Side-chain substitutions in a nanobody against a DUF721 domain-containing protein

A binder at this site had to accommodate greasy and charged groups side by side. The target, a DUF721 domain-containing protein from Wenzhouxiangellaceae, presented helices in which leucines lay among arginines, lysine and acidic residues, next to strands of similarly mixed character. Covering the nonpolar surface risked depriving nearby charges of water. All structures and outcomes described here came from computation, and none was measured in an assay.

Target sequence: MEDKPERNLEQVASADRRLQKLIEAGRLFDRLDRLVQPTLPEPARGHIRVACIEGRCLVLAAGSPAWASRARLLADSVLETVNRQLPEPLEQTRVIVVESMAR

Starting nanobody sequence: QVQLQESGGGLVQPGGSLRLSCAASGLIYGVSAMSWYRQAPGKERELVATTLSYDGFTQYADSVKGRFTISRDNAKNTVSLQMNSLKPEDTAVYYCNLLNLVRGSIFNYWGQGTQVTVSS

The predicted pose of the binder on its target:
């Protein structure tokens, strides 16, 4: 029988640099997404989002293949917006399709 | 939903090497940490190695530093653990773990485990 996983996980998580870094990164990505949305053409808002950063690459999520094509066209503008908020600039973008994405 | 599939476990002599692999299926959206844990009989599960998708951060248990190397392919959502200079004390079930942060929610996924046995 396992120990109560939630308590053990929380104890490990409070001392765990891994979880702390994950939470800090997620807060950053949420903030960047909120900054990007008003810079998009109004029809694209919510259909193209900042998903995360991987190394020096900004990852954008698009709600369909059609929105992914538009995201690629907007990628340089989005990257510029994001880079104004970072101490070191990102160098590339990558677009993923997330068909279940809302807003 | 995400599913994790481990592979690469087996029986090996002391001083030998094994390479574990873990493939995540399903959509990983947002930032994630992929990790290897292990659990020997009668012991608590312990973190062996971890890496983040965001910045390449890695962390190792002291007992495996210099012998084990974690690597990750973000495009394929696959993590590997190269285990060199294996010792009998490394004998355990090794579990792949994915911790995924999506819009303020944390999702925690575990694989089924793969047995590593180091015995002469």

Numbering ran sequentially along each chain, without an antibody scheme. Every substitution was made in the binder, and each variant was built on and compared with the current lead, initially the starting nanobody.

Introducing p.Ala33Leu in CDR1 was predicted to raise binding. Alanine had touched only target Arg18, whereas leucine also reached target Leu22, probably filling nonpolar space against the helix. Elsewhere, binder Tyr54 gained contact with target Leu28 and binder Phe57 with target Arg18, while binder Ser35 lost its hydrogen bond to that arginine and binder Leu101 left target Ile23. The variant became the current lead.

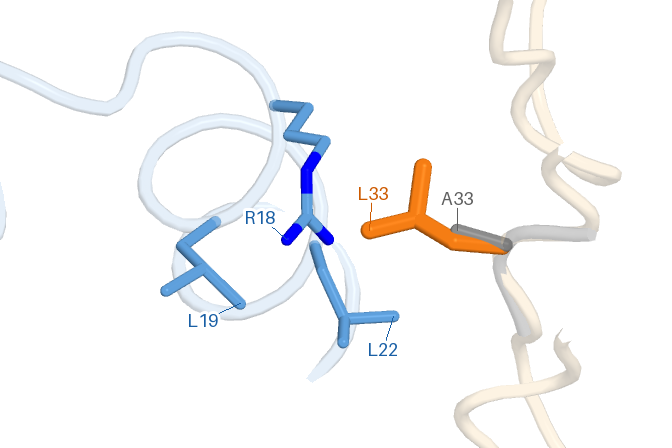
The p.Ala33Leu substitution near target Arg18, Leu19 and Leu22, with the old side chain in gray, the new in orange and target residues in blue. Throughout, dashed lines are the polar contacts of just the one model drawn; the discussion ignores those that don't recur across predictions.

The neighboring p.Ser32Asn was a probable improvement and was carried forward. Both serine and asparagine merely grazed target Leu22, and the salt bridge from binder Asp55 to target Lys21 disappeared. The contacts did not explain the gain.

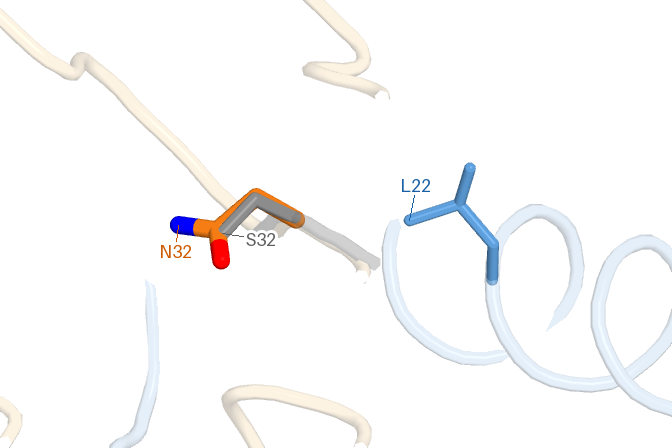
The p.Ser32Asn substitution near target Leu22.

The predicted consequence of p.Asn32Thr was weakened binding, so asparagine stayed. Threonine was equally peripheral to target Leu22, although binder Tyr29 gained contact with target Ile96 and binder Leu47 with target Arg18. The preference for asparagine over both hydroxyl-bearing residues may have reflected loop conformation.

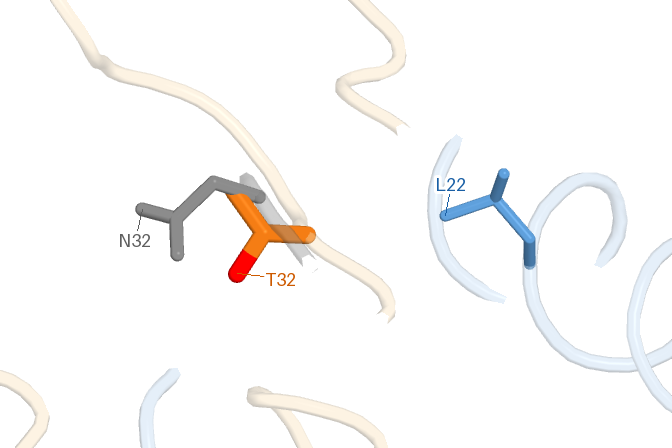
The p.Asn32Thr substitution near target Leu22.

Combining p.Val31Pro in CDR1 with p.Phe57Trp in CDR2 gave essentially no shift in predicted binding, and neither was adopted. Proline kept valine's contacts with target Leu22 and Phe29 and added Ala25. Tryptophan, like phenylalanine, lay against target Arg17, Arg18 and Lys21. The larger ring seemed tolerated, although opposing effects of the substitutions could have cancelled.

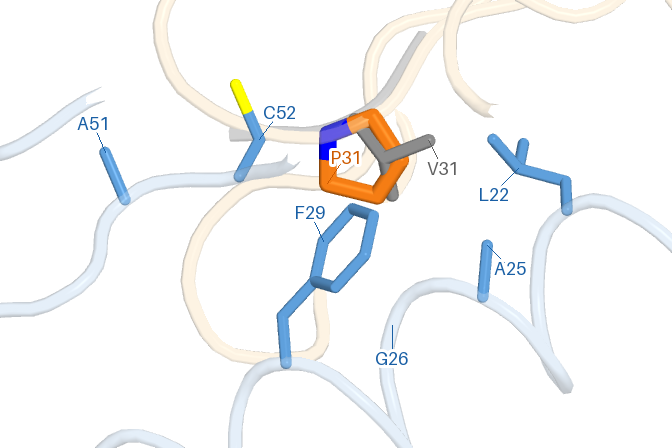
The p.Val31Pro substitution near target Leu22, Ala25, Gly26 and Phe29.

With p.Phe57Leu in place, the binder fell far below the current lead in predicted binding, and phenylalanine was retained. Leucine kept target Lys21 but lost Arg17 and Arg18, and the pose shifted. Hydrophobicity alone appeared insufficient. An aromatic face can cover the long stems of basic side chains and attract their positive ends, which a branched aliphatic group does poorly.

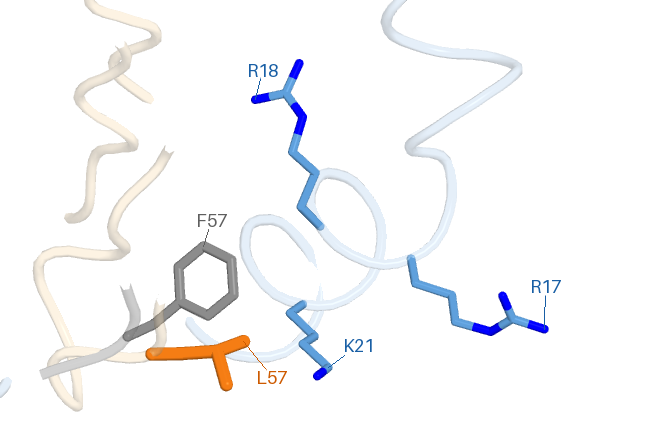
The p.Phe57Leu substitution near target Arg17, Arg18 and Lys21.

Taken on its own, p.Ser53Asp in CDR2 appeared strongly to disfavor computed binding and was discarded. Serine had lightly touched target Ile53, Glu54 and Gly55, while aspartate brushed only Ile53. The backbone hydrogen bond between binder Tyr54 and target Gly55 was lost, and the return of the salt bridge from binder Asp55 did not compensate. The substitution probably disturbed the loop's fit against the target backbone.

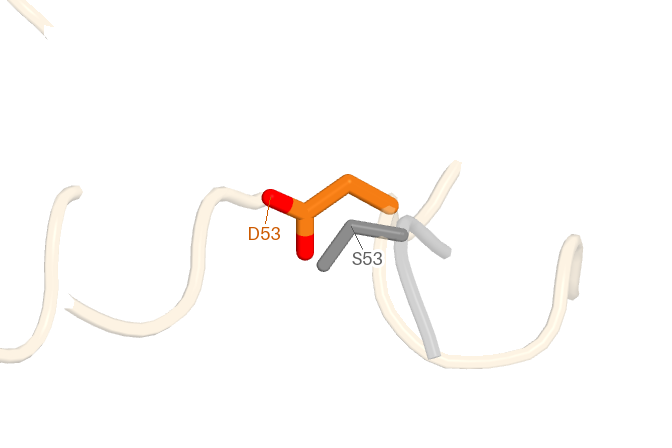
The p.Ser53Asp substitution, with no target residue close enough to be drawn.

Introducing p.Gly30Thr and p.Leu33Pro together was predicted to lower binding sharply, and both were rejected. In the current lead, binder Gly30 skimmed target Ala51 and Cys52, and binder Leu33 rested on target Arg18, Leu19 and Leu22. The variant could not be placed reliably on the target. Crowding by threonine or backbone restriction by proline was plausible, but the two could not be separated.

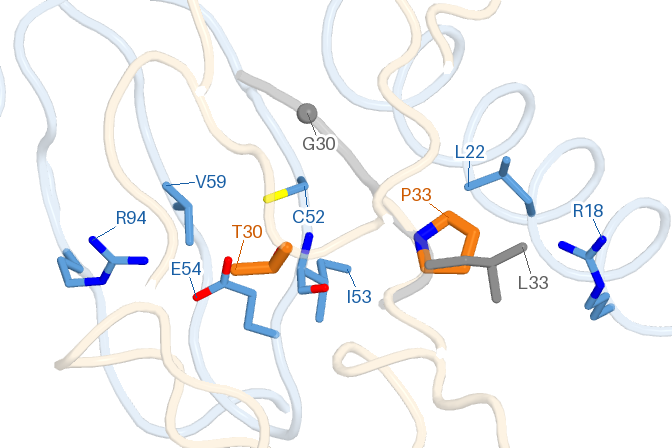
The p.Leu33Pro and p.Gly30Thr variant laid onto the earlier design's pose, near target Arg18, Leu22, Cys52, Ile53 and Glu54.

The pairing of p.Val31Pro with p.Leu101Arg in CDR3 was a probable wash, leaving the current lead unchanged. Proline added target Ala25 and Gly26 to valine's contacts. Arginine preserved leucine's contact with target Leu22, packed against Gly26, hydrogen-bonded to its backbone and formed a salt bridge with target Asp30. Binder Asp55 also regained target Lys21. Repulsion from nearby target Arg27, or a cost of proline, may have offset these additions.

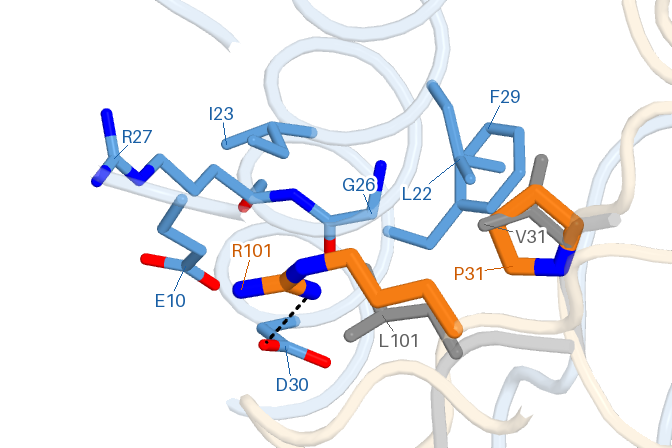
The p.Val31Pro and p.Leu101Arg substitutions near target Glu10, Leu22, Gly26, Arg27, Phe29 and Asp30.

The modelled consequence of p.Leu33Arg with p.Leu52Thr was greatly weakened binding, and the pair was dropped. Both leucines had covered target Leu22, with binder Leu52 in CDR2 also contacting target Lys21. No dependable pose emerged for the variant. Arginine would have brought positive charge toward target Arg18, and threonine would have offered less nonpolar surface, so either could have contributed.

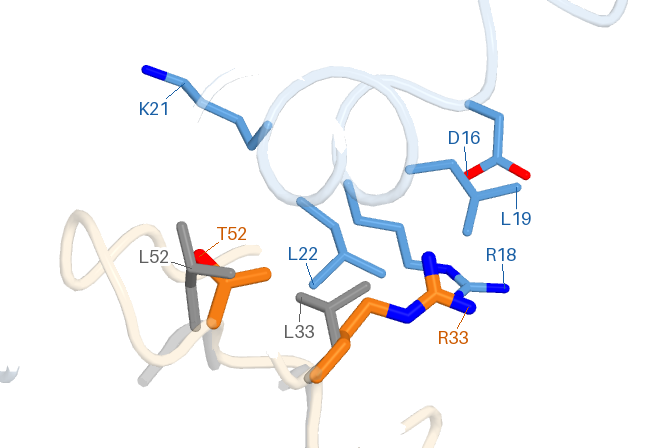
The p.Leu33Arg and p.Leu52Thr variant laid onto the earlier design's pose, near target Arg18, Leu19, Lys21 and Leu22.

Combining p.Ser53Gly with p.Asp55Leu gave a steep decline in predicted binding, and neither was kept. Glycine formed its own backbone hydrogen bond with target Gly55, which leucine only brushed, and the aspartate it replaced had held no steady contact. However, the pose moved, and binder Tyr54 lost both its bond to target Gly55 and its packing on target Ala25. The new bond seemed a poor replacement for the original arrangement.

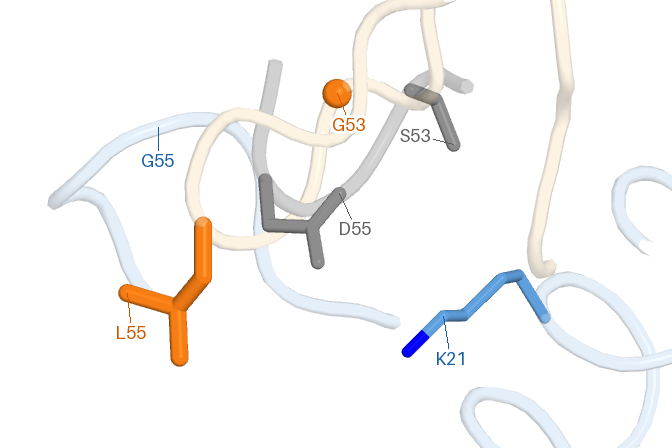
The p.Ser53Gly and p.Asp55Leu substitutions near target Lys21 and Gly55.

With p.Phe57Asp in place, the binder was predicted to underperform the current lead by a wide margin, and it was set aside. Aspartate formed a salt bridge with target Lys21 but gave up target Arg17 and Arg18, while binder Arg103 came against target Arg49. An exposed ion pair competes with water and was probably worth less than the ring's broad coverage.

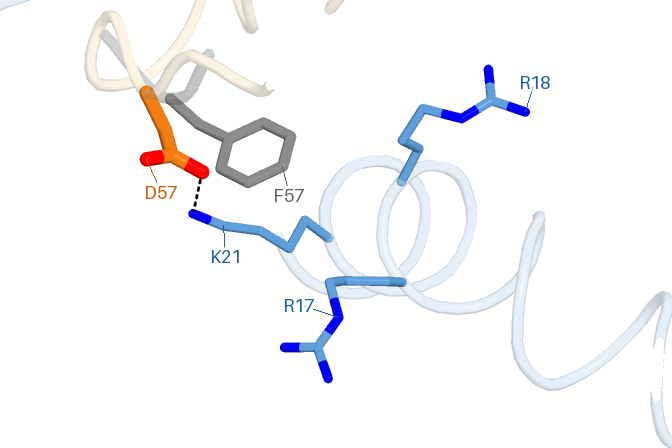
The p.Phe57Asp substitution near target Arg17, Arg18 and Lys21.

By itself, p.Ser53Tyr appeared highly unfavorable for computed binding, so serine remained. Tyrosine packed against target Glu54, but binder Tyr54 again lost its backbone bond to target Gly55, and binder Leu52 left target Leu22. Binder Tyr29 traded target Ala61 for Ile96, and binder Asp55 regained its salt bridge. Acidic, minimal and bulky replacements had now all accompanied loss of the same backbone bond, suggesting that serine supported the loop's shape.

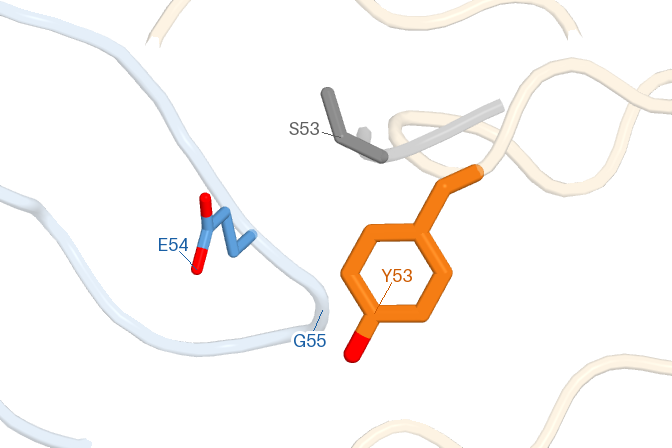
The p.Ser53Tyr substitution near target Glu54 and Gly55.

Introducing p.Tyr29Phe in CDR1 alongside p.Phe57Leu was expected to lower binding greatly, and the variant was abandoned. Phenylalanine kept tyrosine's contacts with target Ala51 and Val98 but lost Ala61, and leucine again reached only target Lys21. Because p.Phe57Leu alone had caused a large predicted loss, little could be inferred about removing the tyrosine hydroxyl.

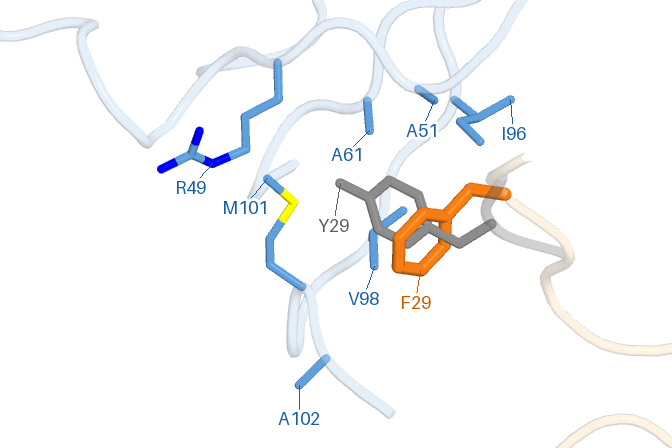
The p.Tyr29Phe substitution near target Ala51, Ala61, Ile96 and Val98.

The p.Phe57Glu substitution was a probable impairment, and a large one, so it was not retained. Despite being longer than aspartate, glutamate likewise paired with target Lys21 without preserving the contacts with Arg17 and Arg18. Binder Tyr29 also left target Ala61. Charge complementarity again seemed unable to replace an aromatic surface.

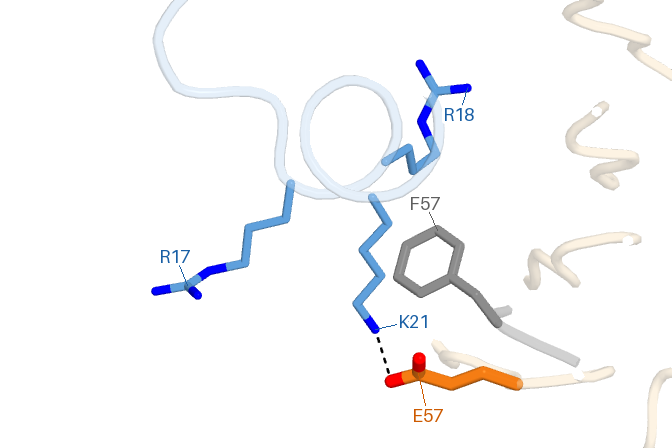
The p.Phe57Glu substitution near target Arg17, Arg18 and Lys21.

The predicted consequence of p.Leu27Trp in CDR1 with p.Leu99Val in CDR3 was much weaker binding, and both leucines stayed. Tryptophan kept target Val98 and added Ser100. Valine retained a glancing contact with target Leu22 but lost leucine's light contacts with Arg18 and Leu19, while binder Asp55 regained its salt bridge. Excess bulk at one position or a gap at the other might have been responsible.

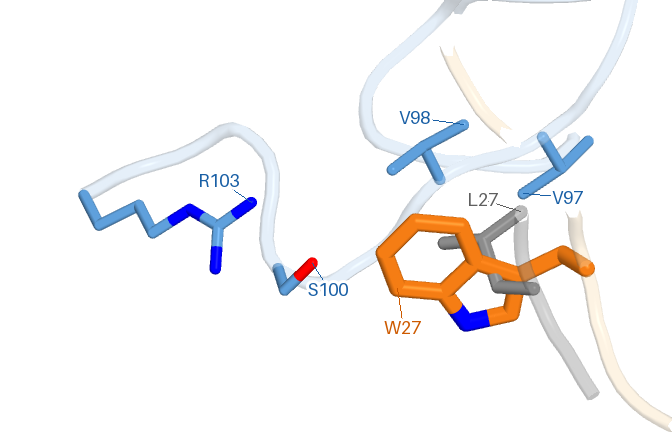
The p.Leu27Trp substitution near target Val97, Val98, Ser100 and Arg103.

Combining p.Tyr29Ala with p.Leu101Arg gave an improvement in predicted binding, and the variant became the current lead. Tyrosine had packed on target Ala51, Ala61 and Val98, whereas alanine only skimmed Ala51, Ile96 and Val98. Arginine repeated its earlier contacts with target Leu22, Gly26 and Asp30, still near Arg27, and now also formed a salt bridge with target Glu10. Binder Ser105 gained contact with target Pro5. Removing the ring may have let CDR3 settle differently, but neither substitution was tested alone.

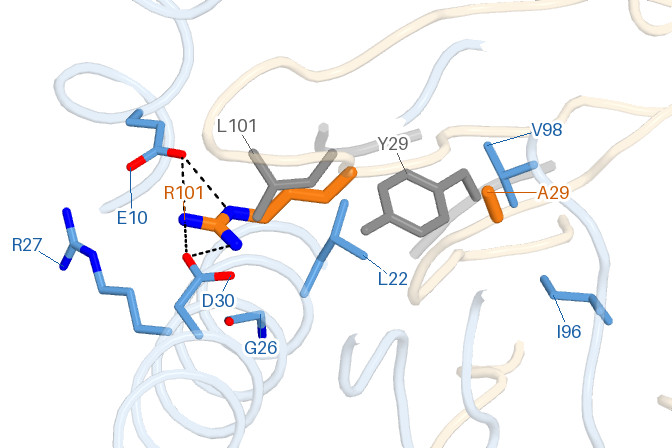
The p.Leu101Arg and p.Tyr29Ala substitutions near target Glu10, Leu22, Gly26, Arg27, Asp30, Ile96 and Val98.

With p.Val31Pro alone in place, the binder underperformed the current lead in predicted binding, and valine was kept. Both residues packed on target Leu22, Ala25 and Phe29, so the contacts offered no explanation. Proline may have carried a backbone cost that its earlier partners masked, or that arose only in this background.

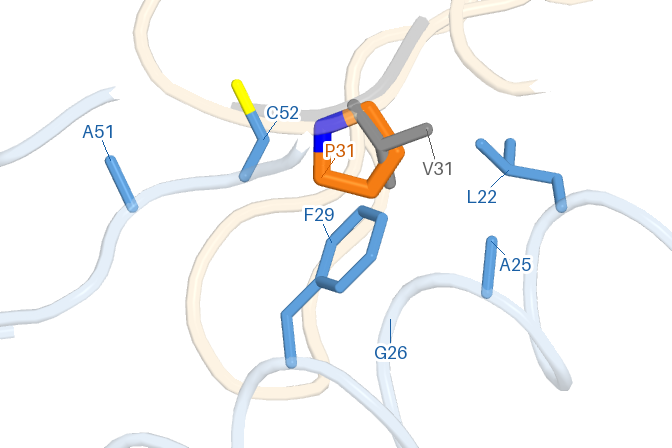
The p.Val31Pro substitution near target Leu22, Ala25, Gly26 and Phe29.

The best design overall carried p.Tyr29Ala, p.Ser32Asn, p.Ala33Leu and p.Leu101Arg. Its interface was modelled with confidence, and its predicted binding far exceeded that of the starting nanobody.

Final sequence: QVQLQESGGGLVQPGGSLRLSCAASGLIAGVNLMSWYRQAPGKERELVATTLSYDGFTQYADSVKGRFTISRDNAKNTVSLQMNSLKPEDTAVYYCNLLNRVRGSIFNYWGQGTQVTVSS

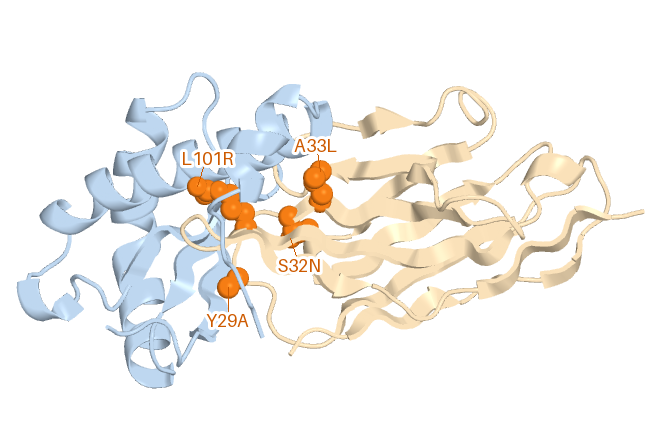
The whole final complex, with the target in pale blue, the binder in pale orange and side chains that differ from the start as orange spheres.

The predictions favored nonpolar coverage around target Leu22, supplied by binder Val31, Leu33, Leu52 and Ile106, and an aromatic residue at binder position 57 across target Arg17, Arg18 and Lys21. They favored keeping binder Ser53, with binder Tyr54 packed on target Ala25, Phe29 and Ile53 and bonded to the backbone of target Gly55. Asparagine was preferred at binder position 32, and binder Arg101, reaching target Glu10 and Asp30, was favored in combination with binder Ala29. Binder Tyr37 still hydrogen-bonded to target Arg18, and binder Leu27 still packed on target Val98, though neither was probed alone.

The predictions argued against leucine or acidic residues at binder position 57, replacement of binder Ser53 and proline at binder position 31. Proline or arginine at binder position 33 also fared badly, though only in paired substitutions. Salt bridges to target Lys21 brought no evident predicted advantage and did not make up for lost packing or a disturbed backbone fit.